Scientist: The target is the addiction module toxin RelE from Ignavibacteriota: MAGKKRVFFNETPIKPAHGRAIYKVYFVAEGNSSTVMEAFNAFDEDTKEKIKALIINMATHENYQSPQIKYSLSGYSYGEIRPKPHRFFFFQKCGKNYIFFDYILKKRNTLPDRIYKNINIKKEKYEKEFEEFIKGLQ

The starting minibinder is: SLVYTDEEAKKEAKRLRRWIRRNEKKLKKDKGKKREERRFAIFQAMNMLDLLIFFFLSDDEAAAYRRRRRRLRQ

Folding the sequences together gives this model.
Amino acid sequence: MAGKKRVFFNETPIKPAHGRAIYKVYFVAEGNSSTVMEAFNAFDEDTKEKIKALIINMATHENYQSPQIKYSLSGYSYGEIRPKPHRFFFFQKCGKNYIFFDYILKKRNTLPDRIYKNINIKKEKYEKEFEEFIKGLQ
Amino acid sequence: SLVYTDEEAKKEAKRLRRWIRRNEKKLKKDKGKKREERRFAIFQAMNMLDLLIFFFLSDDEAAAYRRRRRRLRQ
């Protein structure tokens, strides 16, 4: 039986004043909800500004490095940005694209392996959907 | 990529808000598959509007939008 809900990818807008976008950035939604969009809507303004700055730098620089960014978690092919206590998970696929697809609130330094495995299941699903999405833009 | 000036982003946000309002009225009359397609399109437009607010609008403008957005969803 086919998947129940439609997945789509919202490309973020970028101001010209921040420089040329080298990467496109997408946020995942599924059906009538989006974990990452709901998280952004709930943040205080200071947290929003930190996340905005990280994403803009990722999009406008070839090899942006920050203690707040892990591009690949150990044992996985997805990364996270870390404006404590928040974690946003992303992957890279189909060229210069960042796809933000999940969020957790991390109150402690360590989470069970099960949490990261569950995130990986979502990553595998959305990676496949993104490949089809990109083909559909042709 | 989606590249906007502040003026273009504000103009697009107003366009999306009007489009959403119009389509929420039409949604009340839709049935079956047409209703689901319109609901999906409205959700996509709301997500884009949220991203424009997040990346472009001032804190004051964003707060006003969030109050209006809650009313629209009622």

All structures and effects on binding are computed estimates, untested by experiment.

In the first trial, does F to M at binder position 55 reduce affinity for the target?

Colleague: No, predicted affinity seems steady. Methionine keeps phenylalanine's contacts with target T12, P13 and I56 but loses K52 and I55. Another hydrophobic side chain apparently suffices here. The starting design remains the parent sequence.

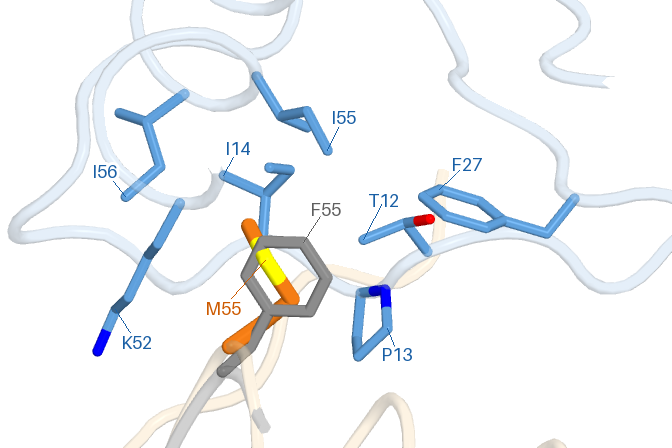
F to M at position 55 near target T12, P13 and I56, with the old side chain gray, the new one orange and target residues blue. In every panel, a dashed line is a polar contact in that particular model; some don't hold up in repeat predictions, and the text doesn't count them.

Scientist: Do Y to N at position 4 and R to S at position 66 make it bind better?

Colleague: No, modeled binding stays about the same. Binder N4 loses tyrosine's contacts with target P13 and I14, and binder S66 loses the salt bridge to target E45. Those interactions seem dispensable in this design.

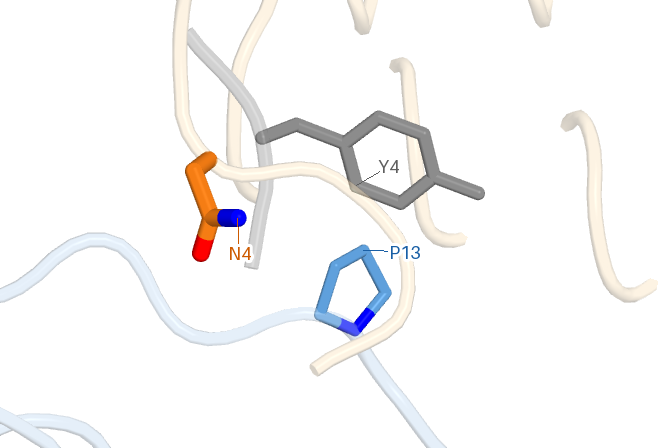
Y to N at position 4, beside target P13.

Scientist: Is F to D at position 56 likely to strengthen binding?

Colleague: No, it is predicted to weaken it greatly. Phenylalanine lies against target P13, I14 and K15, whereas the aspartate variant cannot be placed reliably. A charge probably suits this largely nonpolar patch poorly.

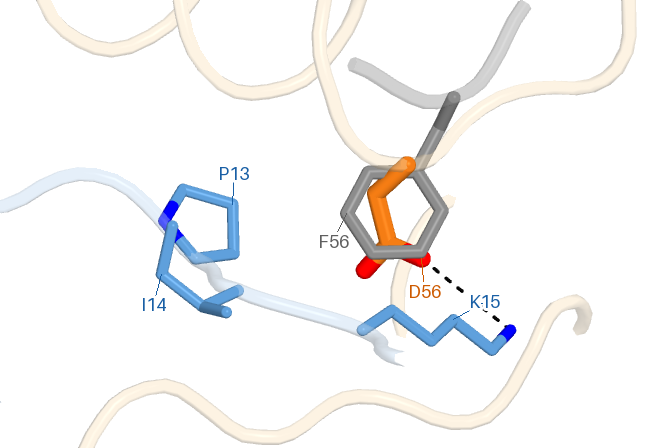
F to D at position 56, with target P13, I14 and K15.

Scientist: Do L to V at position 2 and F to Y at position 40 reduce affinity?

Colleague: No, computed affinity holds. Valine only grazes target P13 and I14, losing leucine's backbone hydrogen bonds to E11 and I14. Tyrosine preserves the ring's contacts with target R6 and F8 and adds G31.

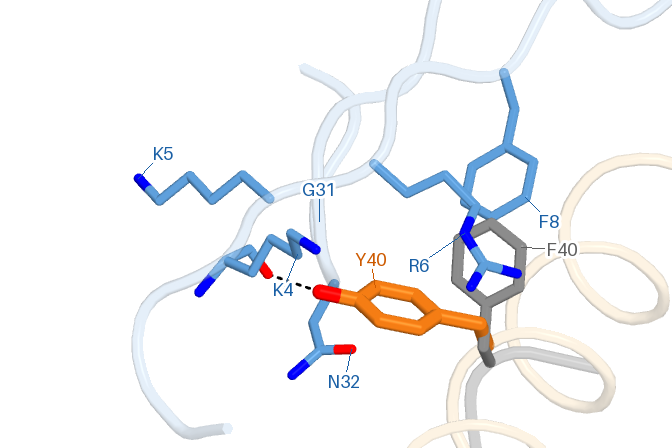
F to Y at position 40, near target R6, F8 and G31.

Scientist: Do F to M at position 43 and L to E at position 51 improve binding?

Colleague: No, predicted binding is far worse, with no dependable arrangement. In the parent sequence, binder F43 meets target F8, A29, N32 and S33, and binder L51 meets target N10, T12, F27 and M37. Burying glutamate could be costly, though this trial cannot separate the substitutions.

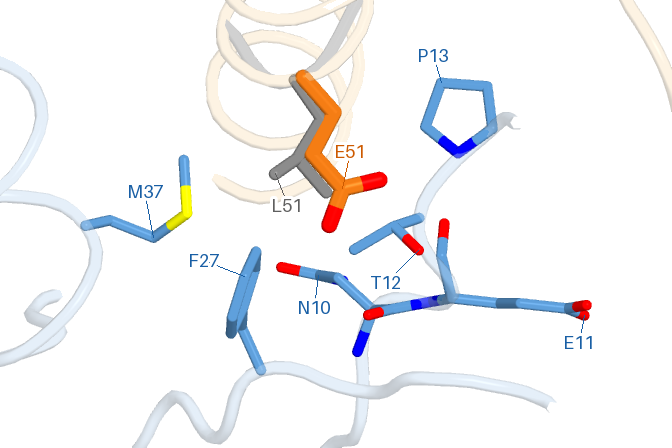
L to E at position 51, overlaid on the earlier pose near target N10, F27 and M37.

Scientist: Is L to N at position 51 alone likely to strengthen binding?

Colleague: No, much weaker binding is expected, and the binder's placement becomes uncertain. Asparagine is similar in size to leucine but polar, suggesting that target F27 and M37 need a hydrophobic partner.

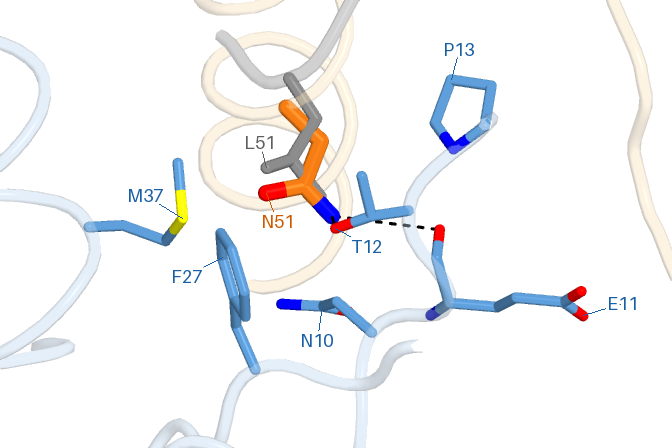
L to N at position 51, with target N10, T12, F27 and M37.

Scientist: Do L to I at position 51 and F to Y at position 54 reduce affinity?

Colleague: Yes, predicted affinity drops sharply, and no reliable complex emerges. Isoleucine branches closer to the backbone than leucine, while tyrosine adds a hydroxyl to a ring that met target F40, K48, I51 and K52. Either might spoil a close fit.

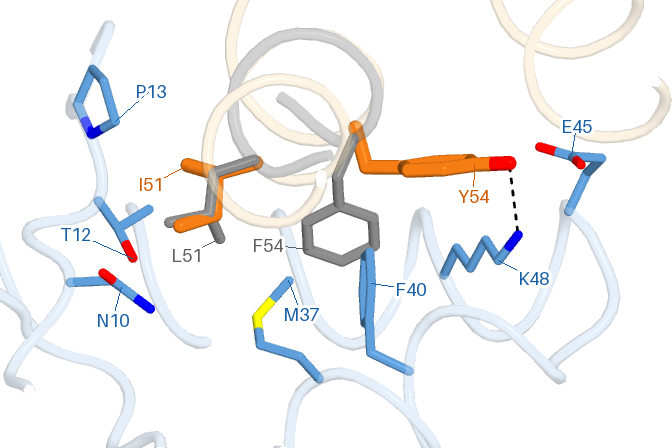
L to I at position 51 and F to Y at position 54, near target M37, F40 and K48.

Scientist: Do L to G at position 2 and V to R at position 3 make it bind better?

Colleague: No, it is predicted to bind worse. Glycine loses leucine's hold on target E11, P13 and I14. Arginine trades valine's contact with target P16 for one with the like-charged R20. Added flexibility and repulsion may both contribute.

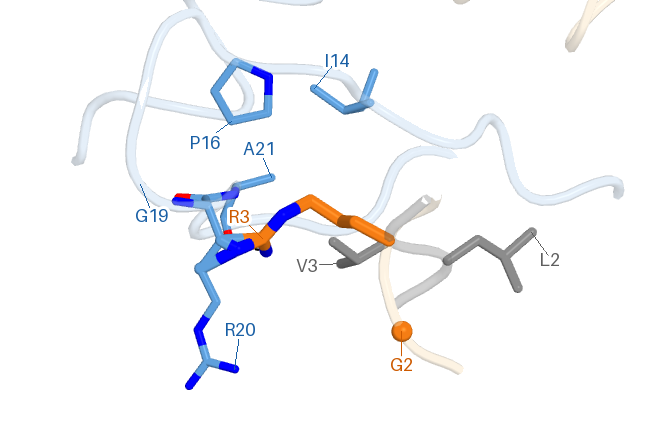
L to G at position 2 and V to R at position 3 near target P16 and R20, with the old binder overlaid on the new pose.

Scientist: Are Y to S at position 4 and L to F at position 52 likely to strengthen binding?

Colleague: No, they are expected to weaken it. Both original residues touch target P13, and the variant has no trustworthy placement. Shrinking one side chain while enlarging the other may disturb the fit around that proline.

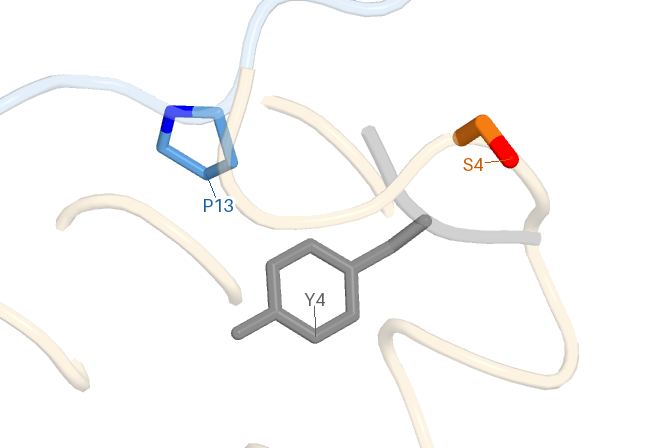
Y to S at position 4, beside target P13.

Scientist: Does F to Y at position 43 reduce affinity?

Colleague: No, modeled affinity seems steady. Tyrosine keeps target N32 but loses F8, A29 and S33, so phenylalanine's broader contact appears unnecessary.

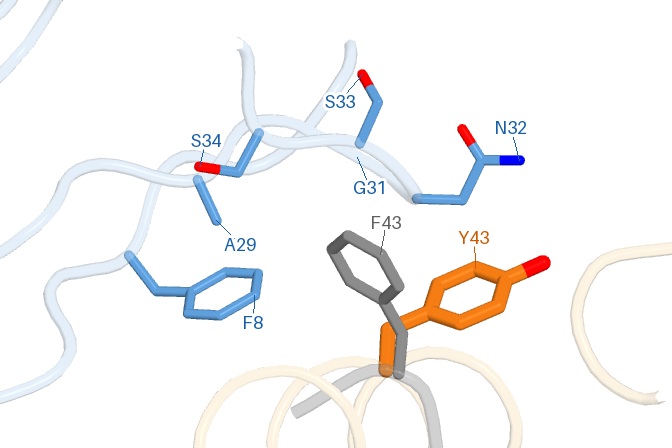
F to Y at position 43, with target F8, A29, N32 and S33.

Scientist: Do L to A at position 51 and F to W at position 56 improve binding?

Colleague: No, predicted binding falls, and the new contacts are uncertain. Alanine may leave a gap beside target F27 and M37, or tryptophan may crowd target P13, I14 and K15.

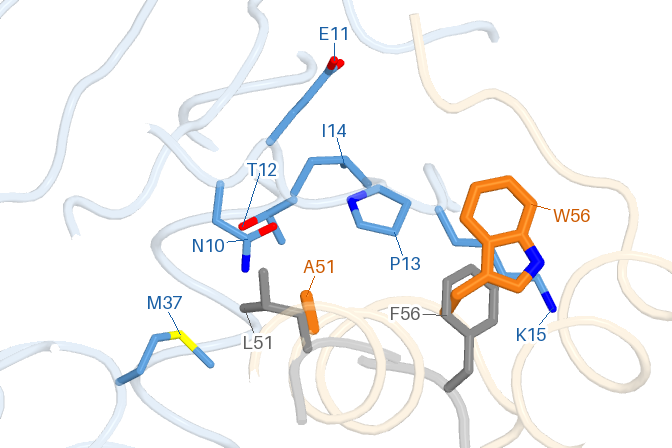
L to A at position 51 and F to W at position 56, near target P13, K15 and M37.

Scientist: Are F to E at position 40 and F to I at position 43 likely to strengthen binding?

Colleague: Yes, stronger binding is predicted. Glutamate still touches target R6 and F8 and adds a salt bridge to R6, which phenylalanine cannot form. Isoleucine keeps target F8 and N32, exchanging A29 and S33 for G31. Binder D59 also gains a salt bridge to target K48. Charge pairing may help, but neither substitution is isolated. Both enter the parent sequence.

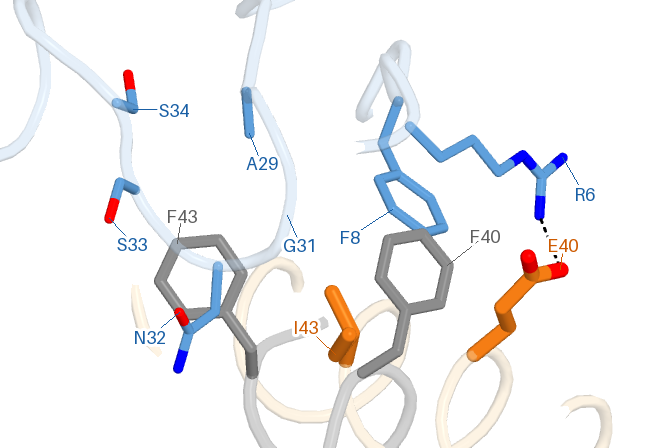
F to E at position 40 and F to I at position 43, with target R6, F8, G31 and N32.

Scientist: Does F to I at position 54 reduce affinity?

Colleague: No, computed affinity increases. The side chain keeps target F40 and shifts from K48 and K52 to M37, while the backbone still bonds to K52. Isoleucine may fit that nonpolar pair better. Binder R69 also gains a hydrogen bond to the backbone of target N32. This substitution is carried forward.

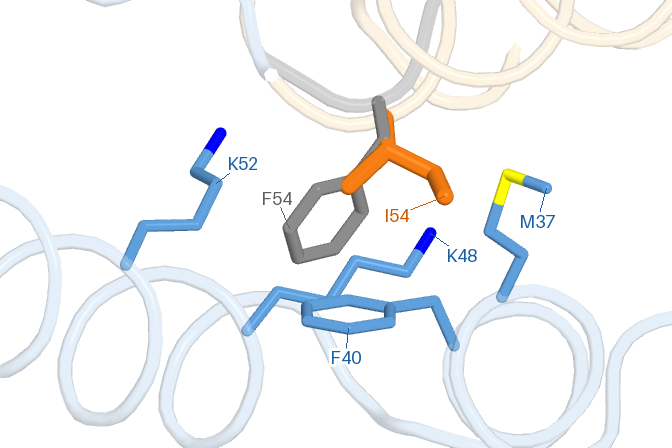
F to I at position 54, with target M37, F40, K48 and K52.

Scientist: Do S to Y at position 1 and Q to R at position 44 make it bind better?

Colleague: Yes, predicted binding goes up. Serine only brushed target E11, whereas tyrosine lies along target A21, I22, Y23 and K24 and hydrogen bonds to the I22 backbone. Glutamine had no consistent contact, while arginine reaches target F8, albeit near the positive R6. The added surface plausibly helps, though the credit cannot be divided. Both join the parent sequence.

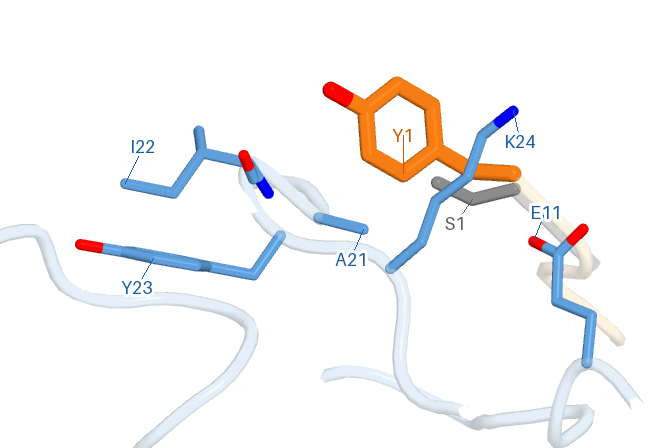
S to Y at position 1, with target E11 and A21 through K24.

Scientist: Are L to Q at position 2 and R to W at position 44 likely to strengthen binding?

Colleague: No, a large loss is predicted. Tryptophan retains target F8 and adds a backbone hydrogen bond to N10, but glutamine gives up leucine's grip on target E11 through I14, merely skimming I14. Binder Y1 also loses target A21, I22 and Y23, suggesting that the binder's N-terminal loop loosens.

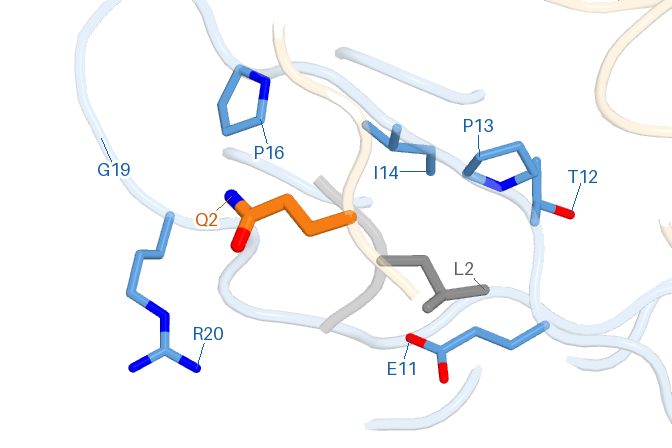
L to Q at position 2, near target E11 through I14.

Scientist: Do N to Q at position 47 and F to E at position 55 reduce affinity?

Colleague: Yes, modeled affinity falls steeply, leaving no credible pose. Asparagine touched target N10 and bonded to the G31 backbone, and phenylalanine met target T12, F27, K52 and I55. The longer amide may misalign, or glutamate may be poorly tolerated in the ring's hydrophobic site.

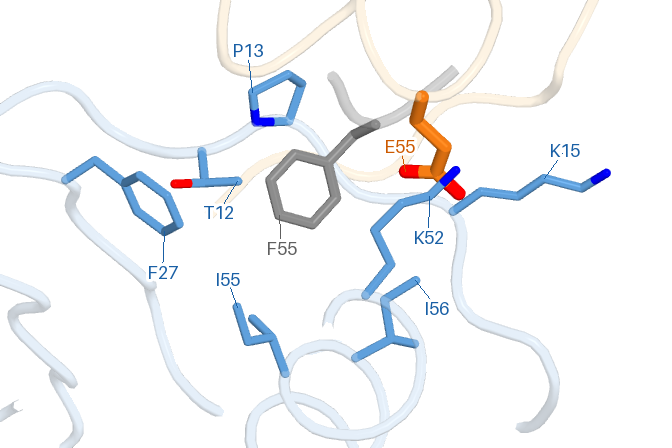
F to E at position 55, overlaid on the earlier pose near target F27, K52 and I55.

Scientist: Do F to D at position 55 and D to V at position 59 improve binding?

Colleague: No, predicted binding is far worse, and placement is unreliable. Valine cannot keep aspartate's salt bridge to target K48, and position 55 again brings a charge toward target F27 and I55. An acid there looks unfavorable, though both examples come with a second substitution.

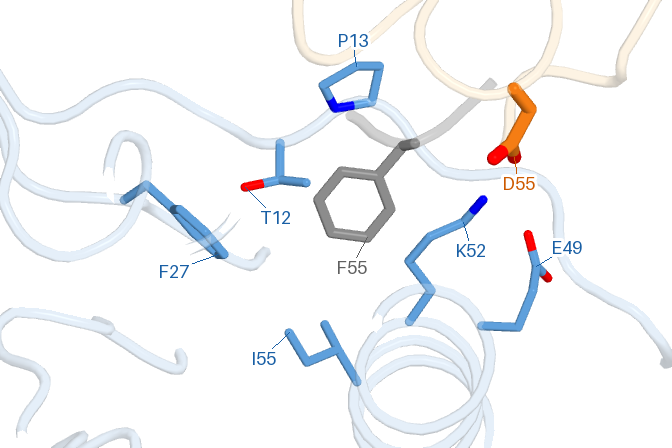
F to D at position 55, overlaid on the earlier pose near target F27, E49, K52 and I55.

Scientist: Is Y to I at position 4 likely to strengthen binding?

Colleague: No, weaker binding is expected. Isoleucine keeps both the contact with target P13 and the backbone hydrogen bond to I14, so its own contacts do not explain the result. Binder M48 and L51 lose target P13, which may reflect a wider shift.

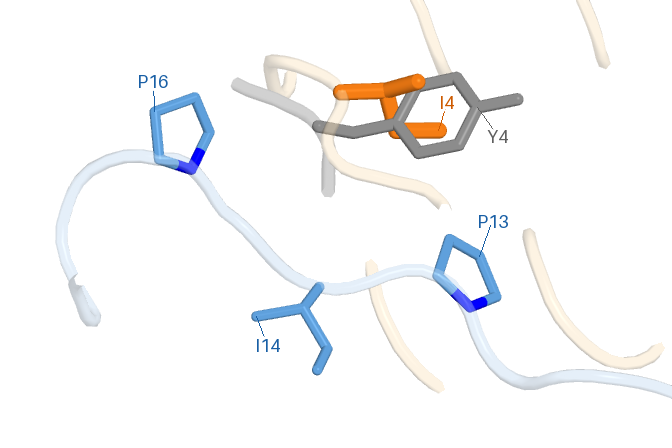
Y to I at position 4, with target P13, I14 and P16.

Scientist: Do F to L at position 56 and S to T at position 58 reduce affinity?

Colleague: Yes, predicted affinity decreases greatly. Leucine keeps target P13 and K15 but loses I14, and threonine loses serine's faint contact with target E45. Binder Y4 also loses its backbone bond to target I14. The ring may support this whole region, although threonine could share the blame.

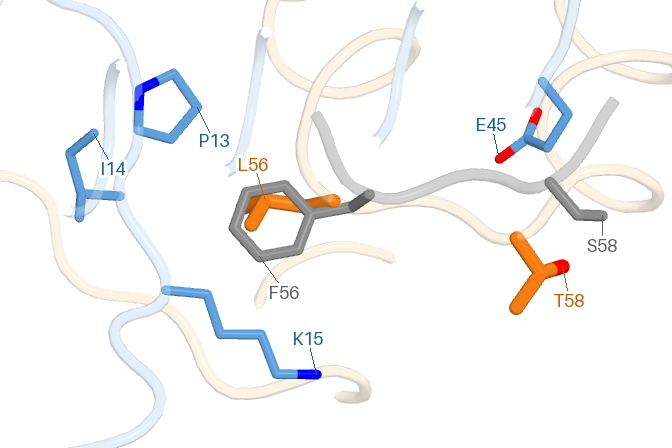
F to L at position 56 and S to T at position 58, with target P13, I14, K15 and E45.

Scientist: Which design is best overall?

Colleague: The one carrying Y1, E40, I43, R44 and I54, which has a confidently modeled interface and is predicted to bind far better than the start: YLVYTDEEAKKEAKRLRRWIRRNEKKLKKDKGKKREERREAIIRAMNMLDLLIIFFLSDDEAAAYRRRRRRLRQ

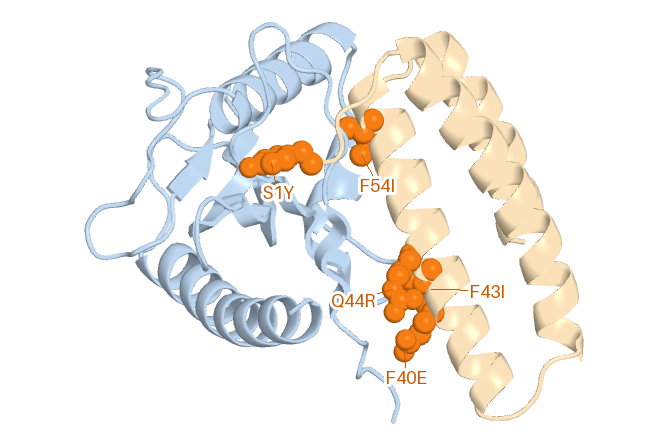
The final complex, with the target pale blue, the binder pale orange and side chains that differ from the start as orange spheres.

Scientist: What does this target want from a binder?

Colleague: The predictions favor a hydrophobic core on the binder's second helix: L51 against target F27 and M37, I54 against target M37 and F40, F55 against target T12 and I55, and F56 along target P13 through K15. Methionine also serves at position 55 in the starting design.

Around that core, they favor an acid at binder position 40 facing target R6, together with isoleucine at 43 beside target F8. They also favor tyrosine at binder position 1 reaching target A21 through K24, together with arginine at 44. Binder L2 and Y4 are worth keeping for the loop's fit along target P13 and I14, although the starting design tolerates some changes there.

Avoid polar side chains at binder position 51 and acids at 56 and probably 55. Even conservative substitutions in and near the core deserve caution, since some pairs of them sharply lower predicted binding.